The target is a BolA family transcriptional regulator from Pseudomonadota.

Target sequence: MSIIYKVIEEKIINKLKPDVLIISDVSHLHKGHKGVLGMDLDETHFDIKIVSDIFINKSRIERQRIIYKLLKKELDERIHALSLDLSTVREDESKKN

Starting minibinder sequence: SQEEEDERLLERVLANNGGNIVVYPGKSDLEEGFRRFLEQAKRSGLSEEEARRAFRVLMKLIQ

Computed backbone of the complex, before any changes:
């Protein structure tokens, strides 16, 4: 069985060739904040930041679609929640300055 | 068209939330997924009806 984090990382690197890729398994933050059901599984909630110029001239919906199609298996099998921060290099530089 | 209008609604949610959308994978818990999406959509000024239209577009992206 592969670790979902590594699968996500490999797929994104190979398809999008990002300048920045930050993947955070944030499942532990939702165990104490849900208040409904105590899900103890790791690798169920991810925050992903991707900076890639493949996103140039792509709408926010188109960027989301690329990621959802790429990760469909993982979304179907393990991931409960996914938060995406998707930008071009120029857009990301605007946030830092 | 209606589809284009619904896509514009989803674009508004994405723009106002920094692109951060919490999604429940799989189709087995669409009501809970919609409830969480509705919270995000309301912050973007959508009515519940508009949020349902935008959520339908989002679910097509996942399928």
């Amino acid at each position: 069985m592969s670790i979902i984090y590594k699968v996500i990382e490999e797929k994104i690197i190979n398809k999008l060739k990002p300048d920045v890729l930050i993947i955070s398994d944030v499942s532990h933050l939702h165990k104490g904040h849900k208040g409904v059901l105590g899900m103890d599984l790791d690798e169920t909630h991810f925050d992903i930041k991707i900076v890639s110029d493949i996103f140039i001239n792509k709408s926010r919906i188109e960027r989301q679609r690329i990621i959802y199609k790429l990760l469909k298996k993982e979304l179907d099998e393990r991931i409960h929640a996914l938060s995406l921060d998707l930008s071009t290099v120029r857009e990301d530089e605007s946030k830092k300055n | 068209s209606q589809e284009e209008e619904d896509e514009r609604l989803l674009e508004r949610v994405l723009a106002n939330n920094g692109g951060n959308i919490v999604v429940y994978p799989g189709k087995s818990d669409l009501e809970e997924g919609f409830r969480r999406f509705l919270e995000q959509a309301k912050r973007s000024g959508l009515s519940e009806e508009e949020a349902r239209r935008a959520f339908r577009v989002l679910m097509k992206l996942i399928q």

Every structure here, and every gain, loss or lack of change, is computed rather than measured.

## Variant 1

What do N20→K and I62→L do to the starting binder, our first template? They are predicted to be tolerated, with no real gain, so the template stays. K20 rests against target D85 but lacks N20's backbone hydrogen bond to target L84. L62 meets target Y68 as isoleucine does.

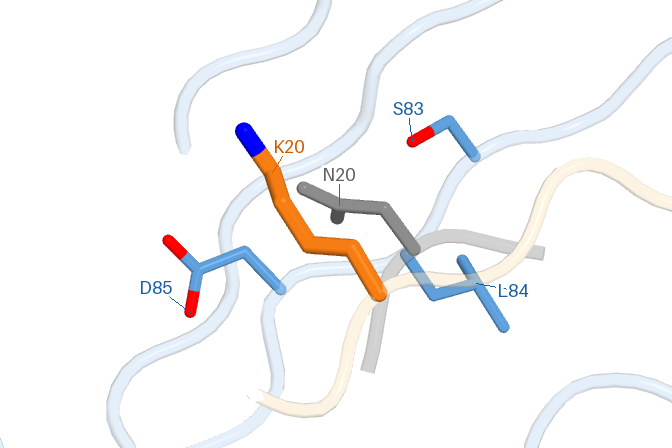
N20→K beside target S83, L84 and D85, with the old side chain gray, the new one orange and target residues blue. Only one of the repeated predictions is pictured each time, with dashes for its possible hydrogen bonds; the text follows the consensus of the predictions, so the two can differ.

## Variant 2

How does the binder's first helix take E7→D and E11→R? The pair is predicted to be severely damaging, and the binder cannot be placed reliably. In the template, E7 touches target I61, while E11 hydrogen-bonds to target S59 and the backbone of R60 and I61. Arginine probably cannot replace those bonds, and may repel R60.

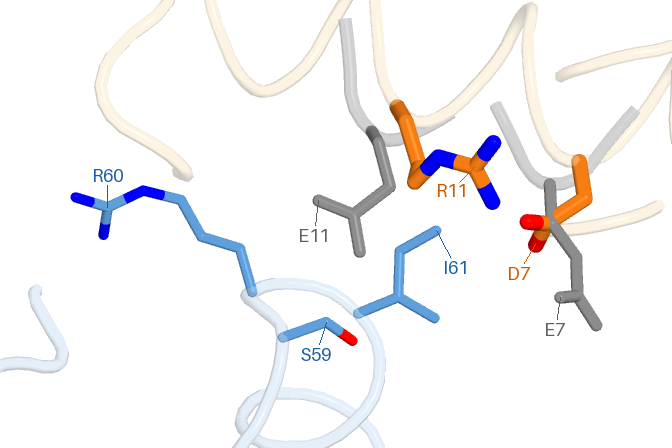
E7→D and E11→R near target S59, R60 and I61.

## Variant 3

What follows from L14→P with N20→D? These mutations are predicted to be highly damaging, leaving no trustworthy model of the complex. The template's L14 lies against target R60, I61 and Q64. Proline would shrink that contact and could break the helix, while D20 might repel target D85.

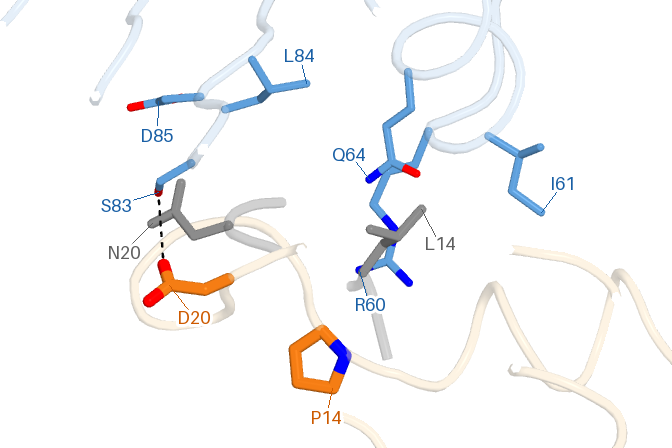
L14→P and N20→D with target R60, I61, Q64, L84 and D85.

## Variant 4

What if the binder carries L10→I and L14→D? The combination is predicted to be very damaging, and its bound position is uncertain. Both original leucines touch target I61. Aspartate puts charge into this greasy contact, and isoleucine suits a helix less well than leucine, so either could contribute.

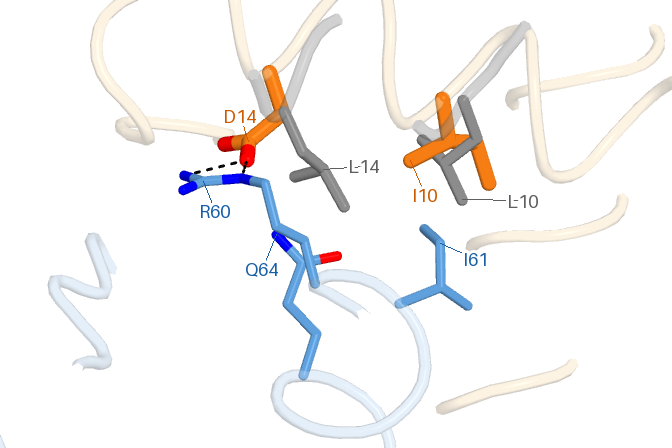
L10→I and L14→D beside target R60, I61 and Q64.

## Variant 5

How does G26→Q fare alongside I62→L? Together they are predicted to be strongly advantageous, and both enter the template. Where glycine has no lasting contact, Q26 hydrogen-bonds to the backbone of target L75, D76 and I79 and leans on H80. Its amide can both donate and accept hydrogen bonds, which suits exposed backbone.

Binder L62 stays on target Y68, and binder V23 gains contact with target L82, although N20 loses its backbone bond. The presence of I62→L in neutral variant 1 hints that Q26 matters more, but neither mutation is tested alone.

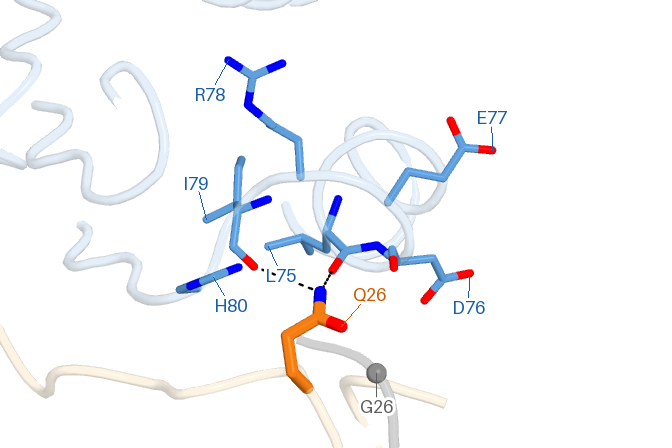
G26→Q among target L75, D76, I79 and H80.

## Variant 6

What happens when L58→F and L61→F put rings on the binder's third helix? The result is predicted to be severely damaging. Both still touch target Y68, and F61 also keeps target I61 and R65. New hydrogen bonds form elsewhere, but binder V23 leaves target L82. The extra bulk may shift the binder, though the contacts do not clearly explain the loss.

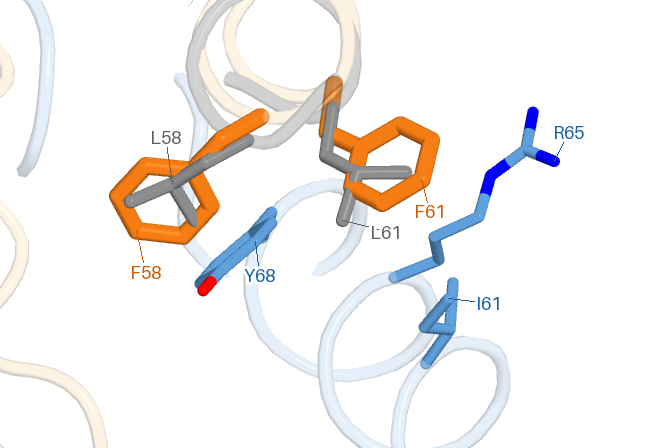
L58→F and L61→F with target I61, R65 and Y68.

## Variant 7

Where do L10→P and A15→E lead? They are predicted to be highly damaging, with no dependable bound structure. In the template, L10 touches target I61 and A15 touches target R60. Glutamate might attract that arginine, but proline could disrupt the helix carrying both positions.

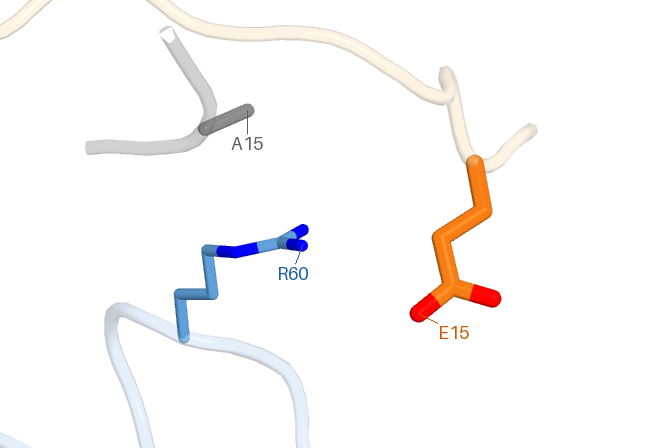
A15→E near target R60, with the variant superimposed on the template's pose.

## Variant 8

What is the effect of L14→W with Y24→F? This variant is predicted to be very damaging. W14 keeps leucine's partners and F24 stays on target A81, but binder E11 loses its packing on target R60 and its bonds to the backbone of R60 and I61. The large tryptophan may push the helix out of position.

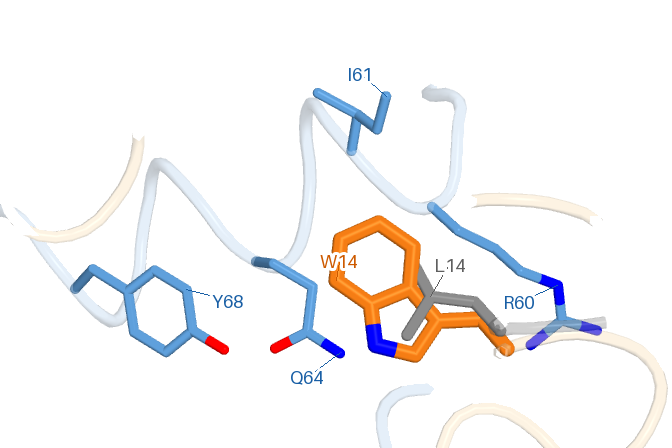
L14→W among target R60, I61, Q64 and Y68.

## Variant 9

How does the binder's loop respond to P25→A and Q26→L? The pair is predicted to be severely damaging. A25 trades proline's packing on target L75 and H80 for a backbone bond to H80. L26 still touches H80, but its nonpolar side chain cannot make glutamine's hydrogen bonds. Either loss could matter.

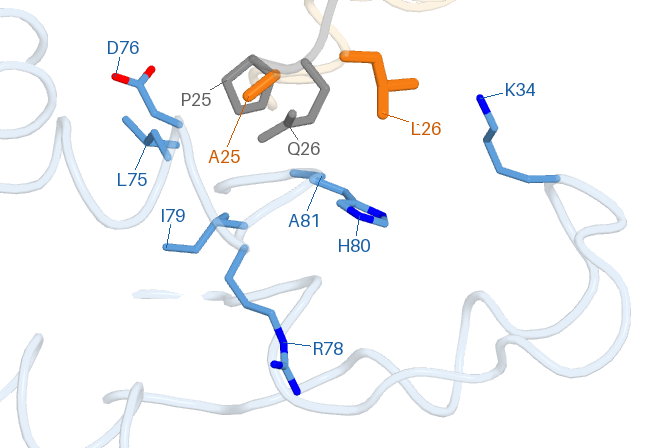
P25→A and Q26→L near target L75, D76, I79 and H80.

## Variant 10

What comes of E11→M plus L62→Q? These mutations are predicted to be highly damaging, and the binder's placement becomes unreliable. Methionine can reproduce neither E11's hydrogen bonds nor the salt bridge it makes to target R60 in this template. Polar Q62 may also suit target Y68 less well than leucine.

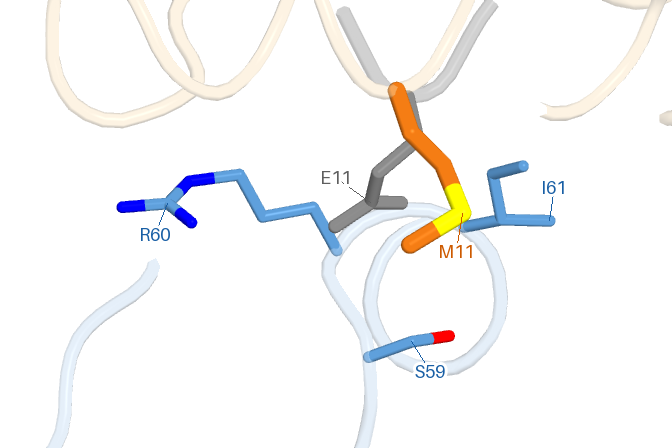
E11→M beside target S59, R60 and I61.

## Variant 11

How do A15→V and D29→S compare with the template? They are predicted to be tolerated, but bring no advantage and are not kept. V15 only grazes target R60, and S29 gives up a faint contact with target H80. Neither original side chain appears essential.

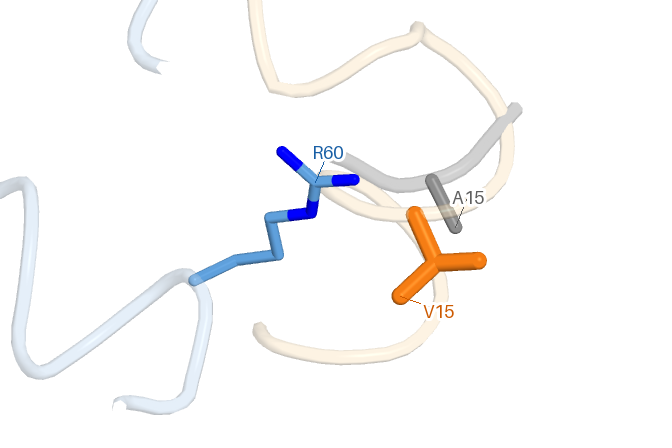
A15→V next to target R60.

## Variant 12

What about L10→W with Q26→H? The combination is predicted to be very damaging. H26 touches target E77 and H80 but lacks glutamine's bonds to the target backbone. W10 additionally reaches target Q64, while binder E11, L14 and A15 each lose a contact, possibly through crowding.

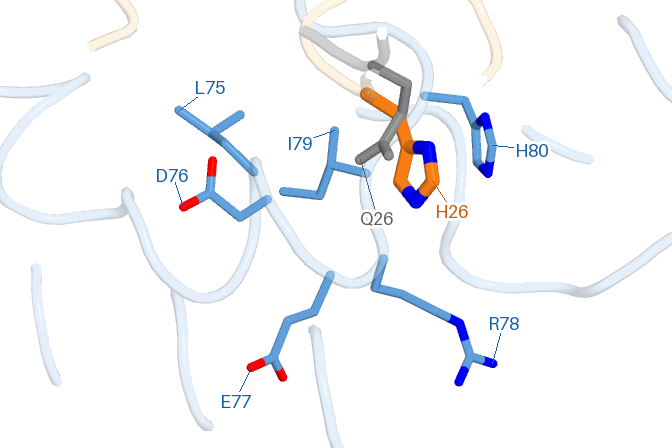
Q26→H with target L75, D76, E77, I79 and H80.

## Variant 13

What does the binder make of V22→K and R43→K? The pair is predicted to be tolerated, an even result that leaves the template unchanged. K22 lies along target A81 and S83, which valine merely brushes. Binder position 43 has no consistent target contact either way.

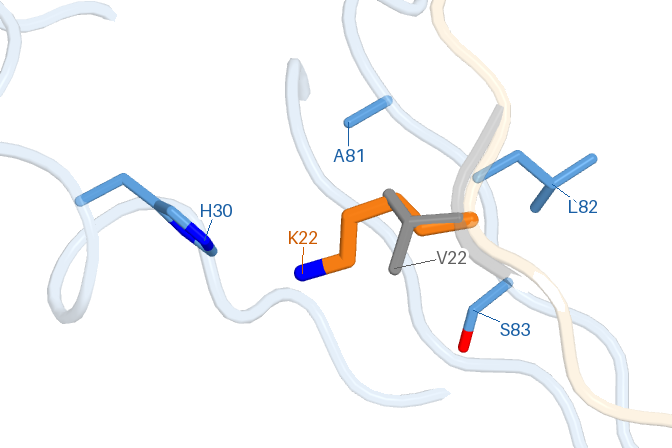
V22→K near target A81, L82 and S83.

## Variant 14

How do P25→V and L58→D play out? They are predicted to be severely damaging. V25 adds a backbone bond to target H80, and D58 hydrogen-bonds to target Q64 and Y68. However, binder V23 loses target L82, and Q26 loses its bond to target D76. The new bonds may not repay these losses or the cost of partly burying a charge.

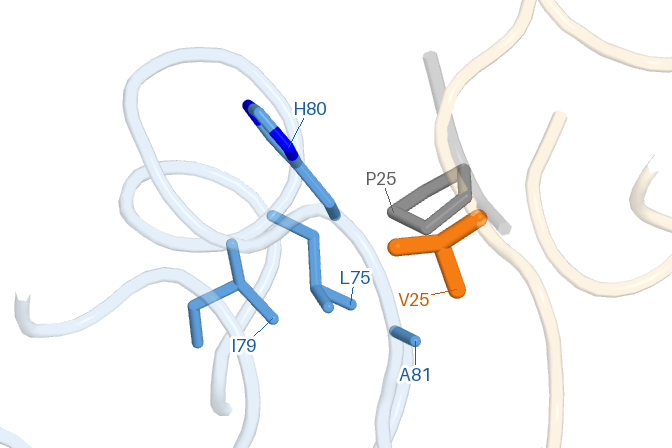
P25→V beside target L75, I79, H80 and A81.

## Variant 15

What happens when L10→V accompanies E11→M? This pairing is predicted to be highly damaging, and no credible bound arrangement emerges. Valine has less reach toward target I61, and methionine removes the charge facing target R60. The parallel with variant 10 casts suspicion on E11→M without isolating it.

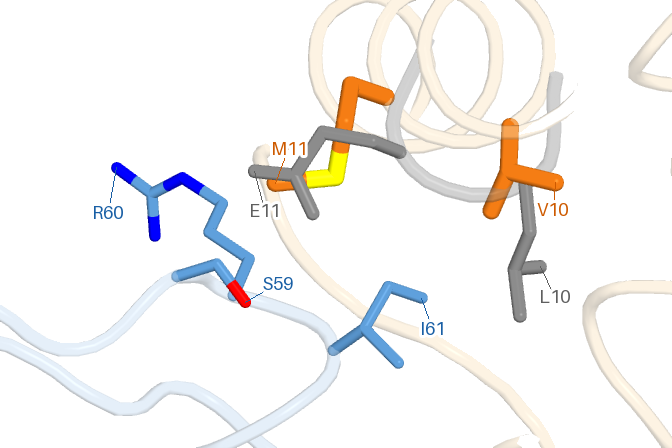
L10→V and E11→M with target S59, R60 and I61.

## Variant 16

What do E11→S and L61→V bring? They are predicted to be damaging, though less so than the earlier setbacks. S11 scarcely reaches target R60 and I61. Binder V61 keeps target R65 and Y68 but loses target I61, and binder L58 slips off Y68. Both replacements may simply be too short.

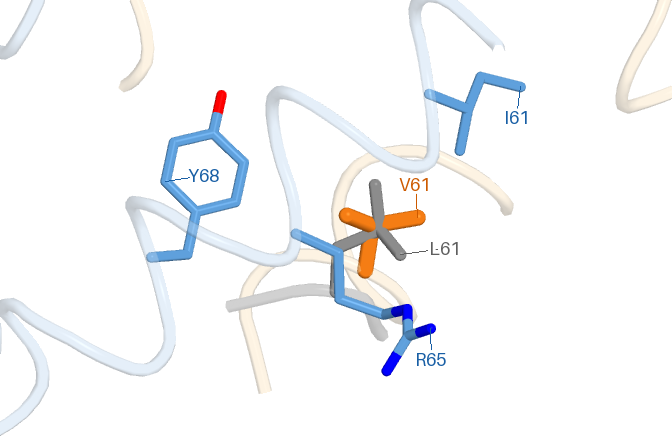
Binder L61→V near target I61, R65 and Y68.

## Variant 17

How does N20→V fare with E32→V? The pair is predicted to be advantageous, and both join the template. V20 settles against target L84 and D85, which asparagine only skims, although binder E11 loses its bond to the backbone of target R60. V32 makes no stable target contact but could act through the binder's fold, so the credit cannot be assigned.

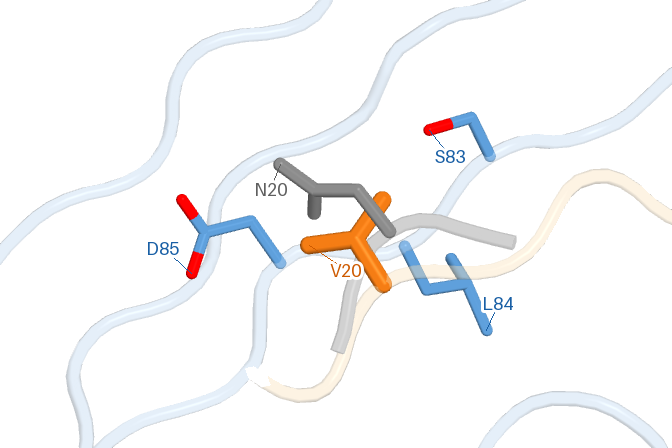
N20→V beside target S83, L84 and D85.

## What the predictions favor

The best design is variant 17, which carries N20→V, G26→Q, E32→V and I62→L. It is predicted to be far better than the start, with a confidently modelled interface.

Final sequence: SQEEEDERLLERVLANNGGVIVVYPQKSDLEVGFRRFLEQAKRSGLSEEEARRAFRVLMKLLQ

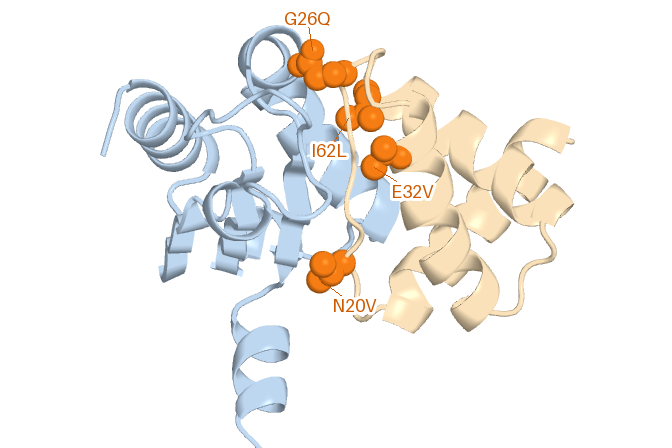
The whole final complex, with the target pale blue, the binder pale orange and side chains that differ from the start as orange spheres.

Because mutations come in pairs, preferences at single positions are inferences. Facing target R60, I61 and Q64, the predictions favor an intact binder helix with glutamate at 11, for a salt bridge and hydrogen bonding to backbone, flanked by leucines at 10 and 14.

In the binder's loop, they favor glutamine at 26 to bond with the backbone of target L75, D76 and I79. Binder V20, V23, Y24 and P25 supply largely nonpolar packing along the target from H80 to D85. Leucines at binder 58, 61 and 62 suit target Y68.

The predictions disfavor proline in the first helix, aspartate or bulky rings in place of the interface leucines, and loss of the polar side chains at binder 11 and 26. Extra contacts alone do not guarantee a predicted gain.